# Side-chain changes in a minibinder against a DUF2867 protein

The target was a DUF2867 domain-containing protein from Pseudomonadota.

Target sequence: MSAPRVTATRLSPDSALHAQMQRGDFLDCYSVASDMPPRAAAEIITAFPGWAQLLVKLRALITAPFGLSQDGPEADDKLGPFPVERETGQEVIVGFNDKHLDFRVSVRSEGGTVSLATWVHTHNIGGRIYLATIMPFHILIARNALARVARAPHPV

Starting binder sequence: LSLKEEALRIAFKITVGFVEDNGDDDEDEELAAKAFSRFYKLFGGGSDEEVEAVYASALAYVRSLR

This is the structural model for those sequences.
């Protein structure tokens, strides 16, 4: 049985993330074959499994010396814990700014491909240490999330 | 448990959970073991030799789950 493969790819030149990126920022992008609409894909992506939710605990343990904020902002429209910043027929962007880092996640769906991009801009050493520490697990979460999109029943 | 021990426990649970949740791809097992060994190095420190041994042990363990 051959499952769709999640691959590393380049962020589409049409993505709204480009407007926010600064030199030196973190950016990655993964993709999988899927016809899932962008909002439905983003709902699946942000419905984190229990093992991925353990990263919240891990974050708290490794950031305790730096006193990082644990609360996301209030918002009328959210996917998981993340406010929706932008939604079009081809792209959903979620995320927020924090005193240690700003981040956005882009979910695009076009041409039979769903892509998941993550952008992070760090403001200080605490943000950089956090990012470096959780980066290895971010890759696992992103790959798992797109695999879940690929195997999900297509919504109506 | 010390802060280091608890963090490594949680990191390992994330590693195992990813492999159990993701399908039949040998690449996923290698990525998971690598992620754990990278975390071990960054958070706990260690020689390149120690980190490689941690990678090999984690890889053997996650392969045994299949």
């Amino acid at each position: 049985m051959s499952a769709p493969r999640v691959t590393a790819t380049r962020l589409s030149p049409d993505s709204a993330l480009h407007a926010q990126m600064q030199r030196g920022d973190f950016l990655d992008c993964y993709s999988v074959a899927s016809d899932m609409p962008p909002r439905a894909a983003a709902e699946i992506i942000t419905a984190f499994p229990g093992w991925a939710q353990l990263l919240v605990k891990l974050r708290a343990l490794i950031t305790a010396p730096f006193g990082l904020s644990q609360d996301g902002p209030e918002a009328d429209d959210k996917l998981g814990p993340f406010p929706v910043e932008r939604e079009t027929g081809q792209e959903v962007i979620v995320g927020f700014n924090d005193k240690h880092l700003d981040f956005r996640v882009s979910v695009r769906s076009e041409g039979g491909t769903v892509s998941l991009a993550t952008w992070v801009h760090t403001h200080n050493i605490g943000g950089r240490i956090y990012l470096a520490t959780i980066m290895p697990f971010h890759i696992l979460i992103a790959r798992n999330a797109l695999a879940r999109v690929a195997r999900a029943p297509h919504p109506v | 448990l010390s802060l280091k021990e608890e963090a490594l426990r949680i990191a390992f649970k994330i590693t195992v959970g990813f492999v159990e949740d993701n399908g039949d791809d040998d690449e996923d097992e290698e990525l998971a073991a690598k992620a754990f060994s990278r975390f071990y190095k960054l958070f706990g420190g260690g020689s390149d030799e120690e980190v490689e041994a941690v990678y090999a042990s984690a890889l053997a363990y996650v392969r045994s789950l299949r």

All structures and binding effects described here were predicted by computer, and none was measured at the bench.

## A7Y, I10L, L31E and F36L

With the starting design as the reference, the first mutant combined A7Y, I10L, L31E and F36L, and was predicted to bind more weakly. On the binder's first helix, Y7 lay against target L58, L61 and I62, but L10 lost the contact that isoleucine had made with target L54. On the second helix, E31 only grazed target R143, where leucine had rested, and L36 gave up a faint contact with target F137. These losses may have outweighed anything the tyrosine added.

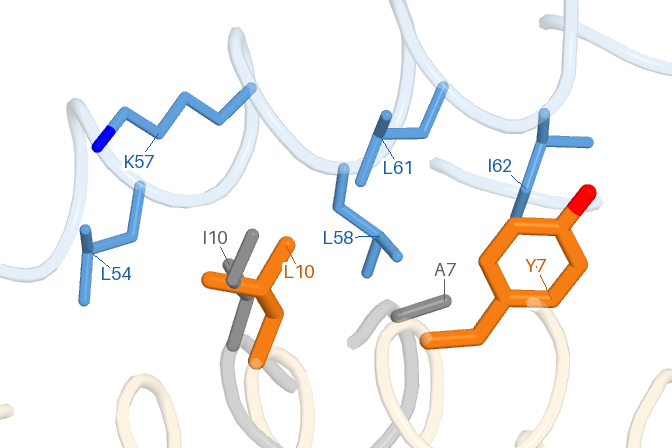
I10L and A7Y beside target L54, K57, L58, L61 and I62, with old side chains gray, new ones orange and target residues blue. In every panel, a dashed line is a polar contact in that particular model; some don't hold up in repeat predictions, and the text doesn't count them.

## F18Y, A32I, A35M and L42I

Together, F18Y, A32I, A35M and L42I produced a large predicted loss. In the reference, F18 lay against target W51, L140 and N144, while the small A35 fitted against target P136, F137 and L140. Methionine might have crowded that close approach, but the mutant could not be placed reliably on the target, so this remained a guess.

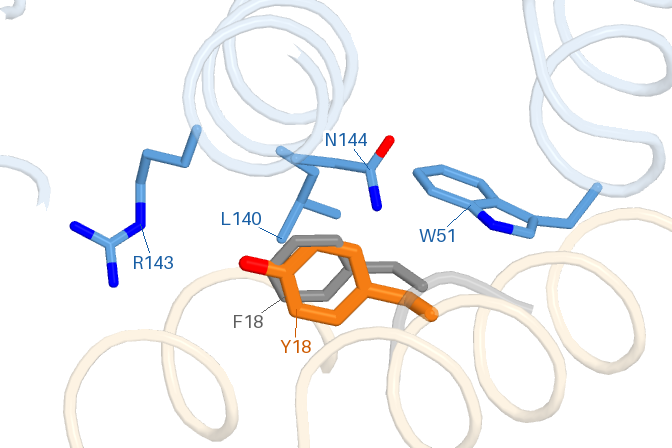
F18Y with target W51, L140, R143 and N144.

## I10M, A11Y, F18Y and A35S

With I10M, A11Y, F18Y and A35S, computed binding went down sharply, and no dependable complex emerged. Both alanines had sat against target F137. A bulky ring at 11 or a polar hydroxyl at 35 could have suited that greasy surface poorly, although neither was tested alone.

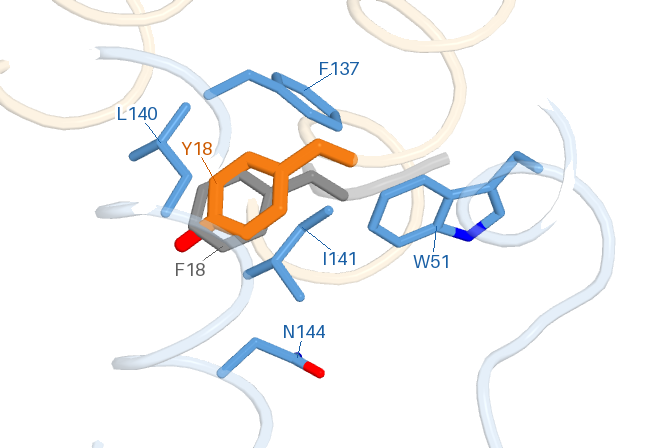
F18Y among target W51, F137, L140, I141 and N144.

## A7R and E27R

The predicted effect of A7R with E27R was strongly negative. Binder E27 had formed a salt bridge with target R143, which arginine could not preserve, and A7 had lain near target L58 and L61, unpromising neighbours for a charge. Either could have been responsible, since the mutant's binding geometry was uncertain.

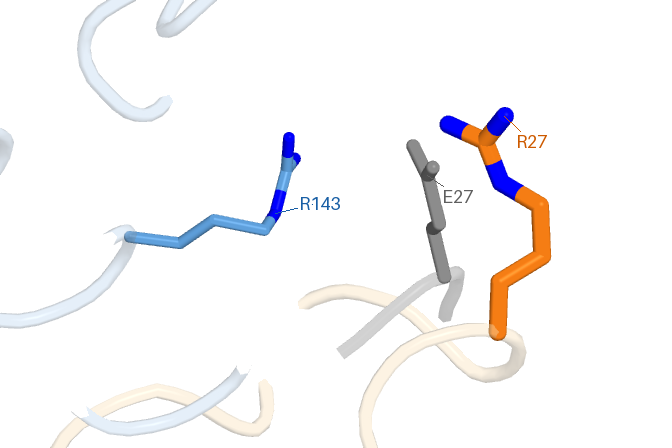
E27R and target R143.

## I14L and F39T

Pairing I14L with F39T was predicted to diminish binding greatly. L14 kept isoleucine's contacts with target W51, L54, L55 and F137 and added A52. On the second helix, however, F39 had spanned target L58, I62, T133 and F137, a patch that the short threonine scarcely reached. Losing the ring seemed the likelier cause, though binder E27 and L31 also let go of target R143.

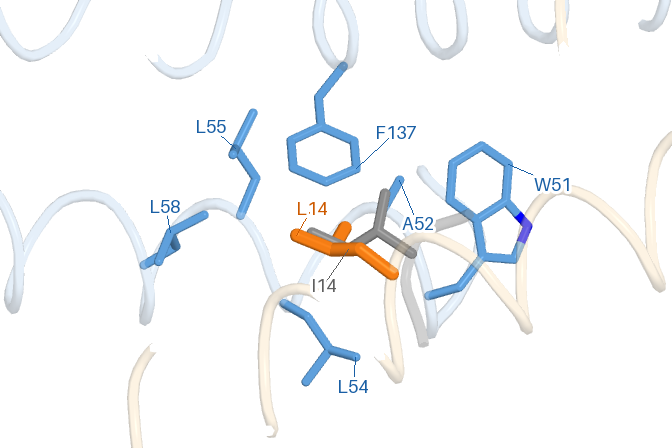
I14L with target W51, A52, L54, L55, L58 and F137.

## I14M, F18Y, L31R and F43Y

The mutant carrying I14M, F18Y, L31R and F43Y was predicted to bind more tightly, and became the reference. M14 and Y18 kept the target partners of their predecessors. R31 added target L140, despite lying close to the like charge of target R143, and Y43 reached target T133 as well as I62. Binder A7 replaced L3 against target L61, while binder I10 lost target K57 and the E27 salt bridge disappeared.

Broader packing by the second helix may have helped, but no single change could be credited. F18Y, present in two earlier predicted losses, was evidently tolerable in this company.

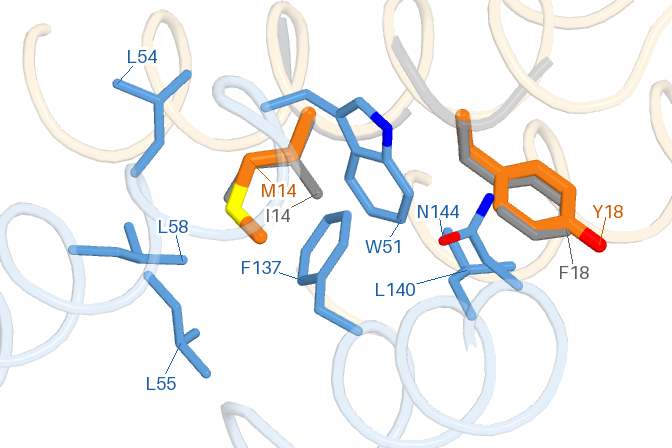
I14M and F18Y with target W51, L54, L55, L58, F137, L140 and N144.

## I10D and N22Q

Adding I10D and N22Q to the new reference sent computed binding far down. I10 had nestled against target L54 and L58, and N22 against target N144, but neither replacement held a lasting contact. Binder E6 also left target L61. A short, charged aspartate was plausibly a poor partner for two leucines, and the longer glutamine may have contributed.

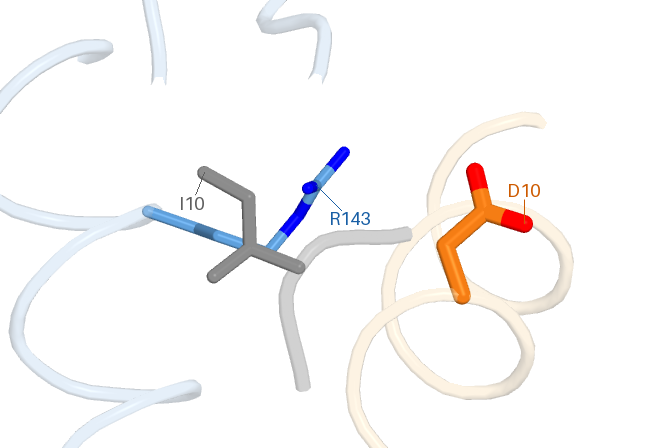
I10D and target R143, with the old binder laid onto the new pose.

## M14Y and G17F

M14Y and G17F brought a large predicted loss. The flexible M14 had fitted among target W51, L54, L55 and F137, with G17 just brushing that tryptophan. Two aromatic rings a helical turn apart may have been too much bulk there, although the modelled complex was too uncertain to establish a clash.

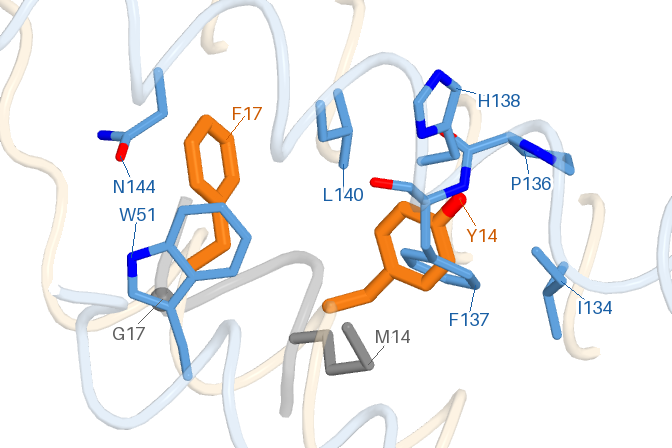
M14Y and G17F, with the mutant laid onto the earlier design's pose, near target W51, P136, F137, L140 and N144.

## R9E, K13A, N22S and L42T

For R9E, K13A, N22S and L42T, the predicted effect was strongly negative. Position 9 had no stable target contact in either form, and position 42 stayed marginal. Shortening K13 loosened its contact with target L54, and S22 hardly reached target N144. Binder A7 and M14 also lost target L61 and W51, respectively, suggesting that the first helix had lost support along its length.

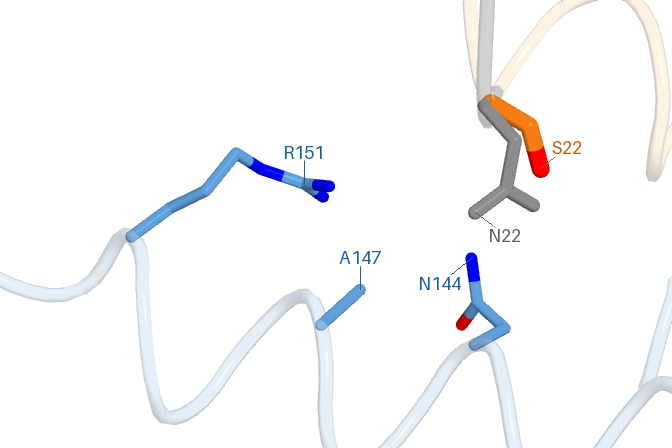
N22S beside target N144, A147 and R151.

## M14G, Y18R, N22S and R38Y

A mutant with M14G, Y18R, N22S and R38Y was predicted to bind far more weakly, and its position on the target was unresolved. Glycine removed the side chain that had filled the space between target W51 and F137, while arginine replaced the ring lying on target W51 and L140. That probably stripped away central hydrophobic packing. The other changes altered residues that had met target N144 and P136.

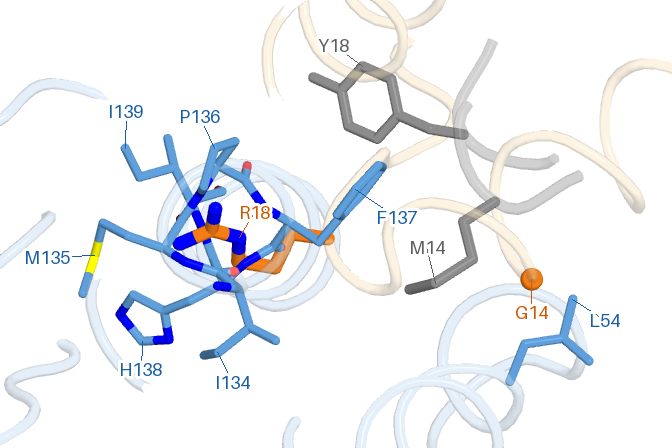
M14G and Y18R, with the mutant laid onto the earlier design's pose, near target L54 and I134 through I139.

## E6D, R31L, F36Y and Y43P

Computed binding dropped steeply with E6D, R31L, F36Y and Y43P. Y43 had covered target I62 and T133, and proline both removed that ring and risked distorting the second helix, since it lacks a backbone amide hydrogen. This made it a natural suspect, but there was no trustworthy complex in which to check.

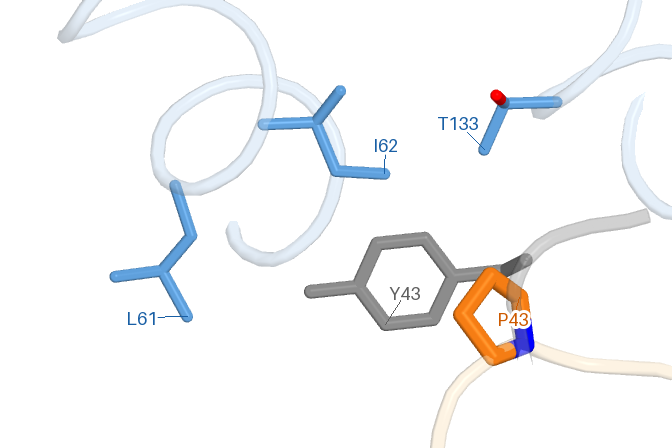
Y43P with target L61, I62 and T133.

## A11I, T15V, Y18F and R31M

Combining A11I, T15V, Y18F and R31M was predicted to diminish binding severely, and left the interface ill defined. Y18F merely restored the starting residue, whereas A11I put a branched side chain where alanine had already touched target F137. As with A11Y, crowding was a reasonable but unproven explanation.

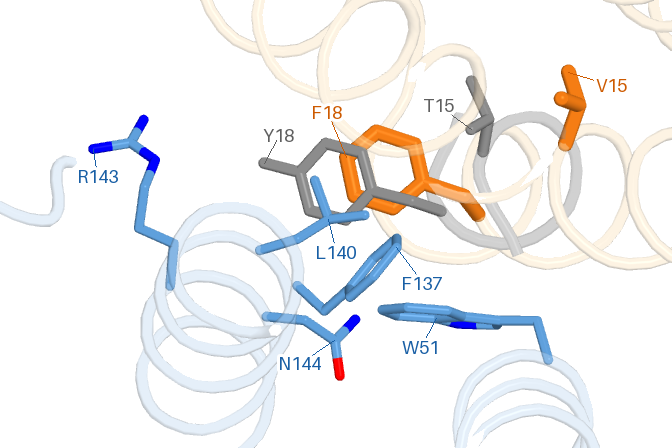
Y18F and T15V with target W51, F137, L140, R143 and N144.

## M14A and F39Q

The pair M14A and F39Q gave a large predicted loss. A14 still reached target L54 and L55, but no longer W51 or F137. Q39 stayed against target F137 and hydrogen-bonded to the backbone of target T133, while giving up L58 and I62. The new polar bond apparently could not replace the hydrophobic surface lost from both helices.

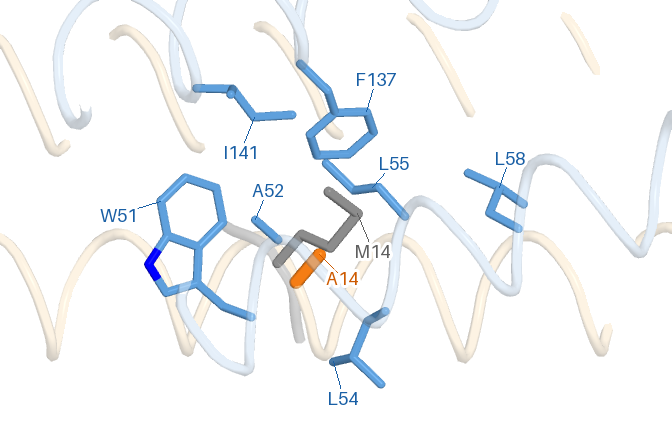
M14A among target W51, A52, L54, L55, L58, F137 and I141.

## E6D, K13S, D21I and R38A

After E6D, K13S, D21I and R38A, computed binding was far lower, with no credible bound arrangement. D21 had hydrogen-bonded to target W51 and N144, which an isoleucine side chain cannot do. The other changes shortened residues that had leaned on target L61, L54 and P136, so both polar anchoring and peripheral packing may have suffered.

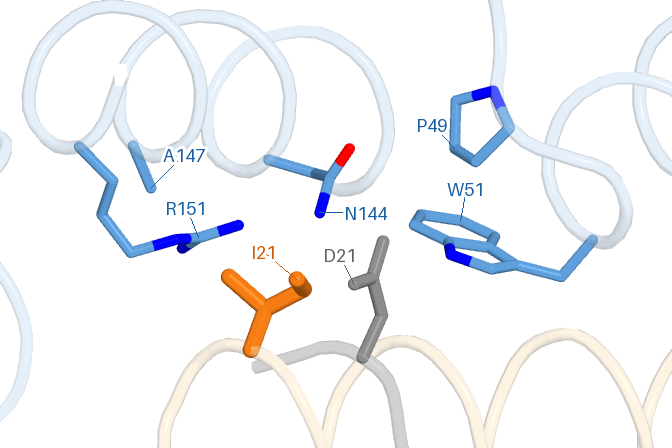
D21I with target P49, W51, N144, A147 and R151.

## L3M and N22E

L3M with N22E left predicted binding essentially unchanged, and neither was carried forward. M3 made fuller contact with target L61, and E22 formed a hydrogen bond to target N144 and a salt bridge with target R151. The richer contacts did not explain the flat result.

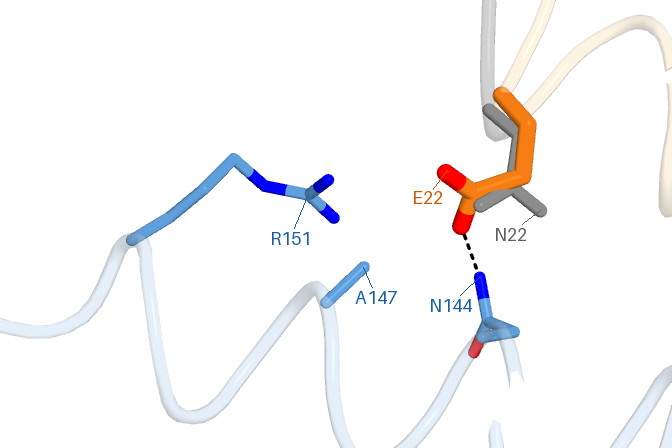
N22E beside target N144, A147 and R151.

## A11G and L42T

Together, A11G and L42T were predicted to boost binding, and both were kept. G11 only skimmed target F137, while T42 settled against target A132 and T133, which leucine had scarcely met. Binder I10 regained target K57, and binder F39 lost target I62.

Smaller residues may have let the helices seat more comfortably. L42T had also appeared in a large predicted loss, without this packing, so its contribution probably depended on the accompanying changes.

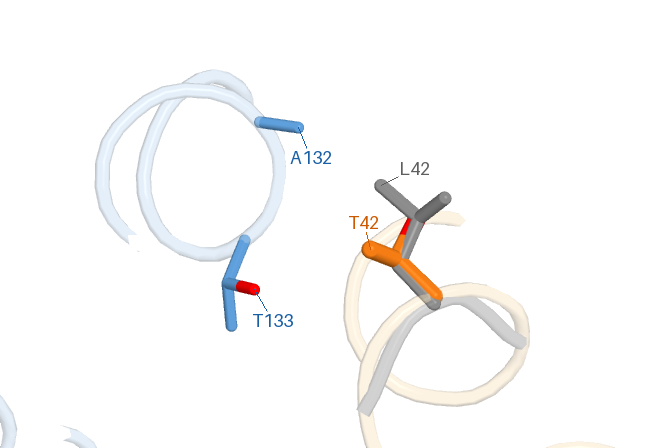
L42T with target A132 and T133.

## The design with A11G, I14M, F18Y, L31R, L42T and F43Y

This last reference was the best design overall, with a confidently modelled interface, and was predicted to bind more tightly than the start.

Final binder sequence: LSLKEEALRIGFKMTVGYVEDNGDDDEDEERAAKAFSRFYKTYGGGSDEEVEAVYASALAYVRSLR

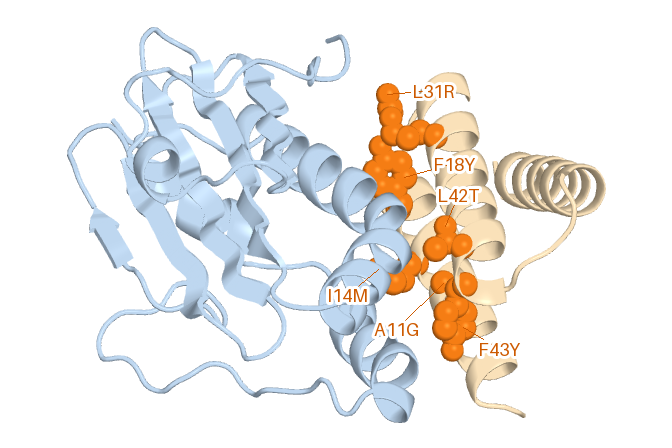
The whole final complex, with the target pale blue, the binder pale orange and side chains that differ from the start as orange spheres.

The predictions favored a binder that covered the target's hydrophobic helical surface around W51, L54, L58, F137 and L140. That meant isoleucine at binder position 10, a substantial nonpolar side chain such as methionine at 14, and aromatic rings at 18, 39 and 43. Binder D21 and N22 supplied hydrogen bonds to target N144, with D21 also bonding to target W51. Around this core, the long side chains of binder E6, K13, R31 and R38, and the compact T42, added packing.

They also favored small residues at binder positions 11, 17 and 35, where the helices approached the target closely. Because changes always came in groups, the things to avoid were inferred: bulk at those tight spots, charge at 7 or 10, truncation of 14 or 39, loss of hydrogen bonding at 21, and proline at 43.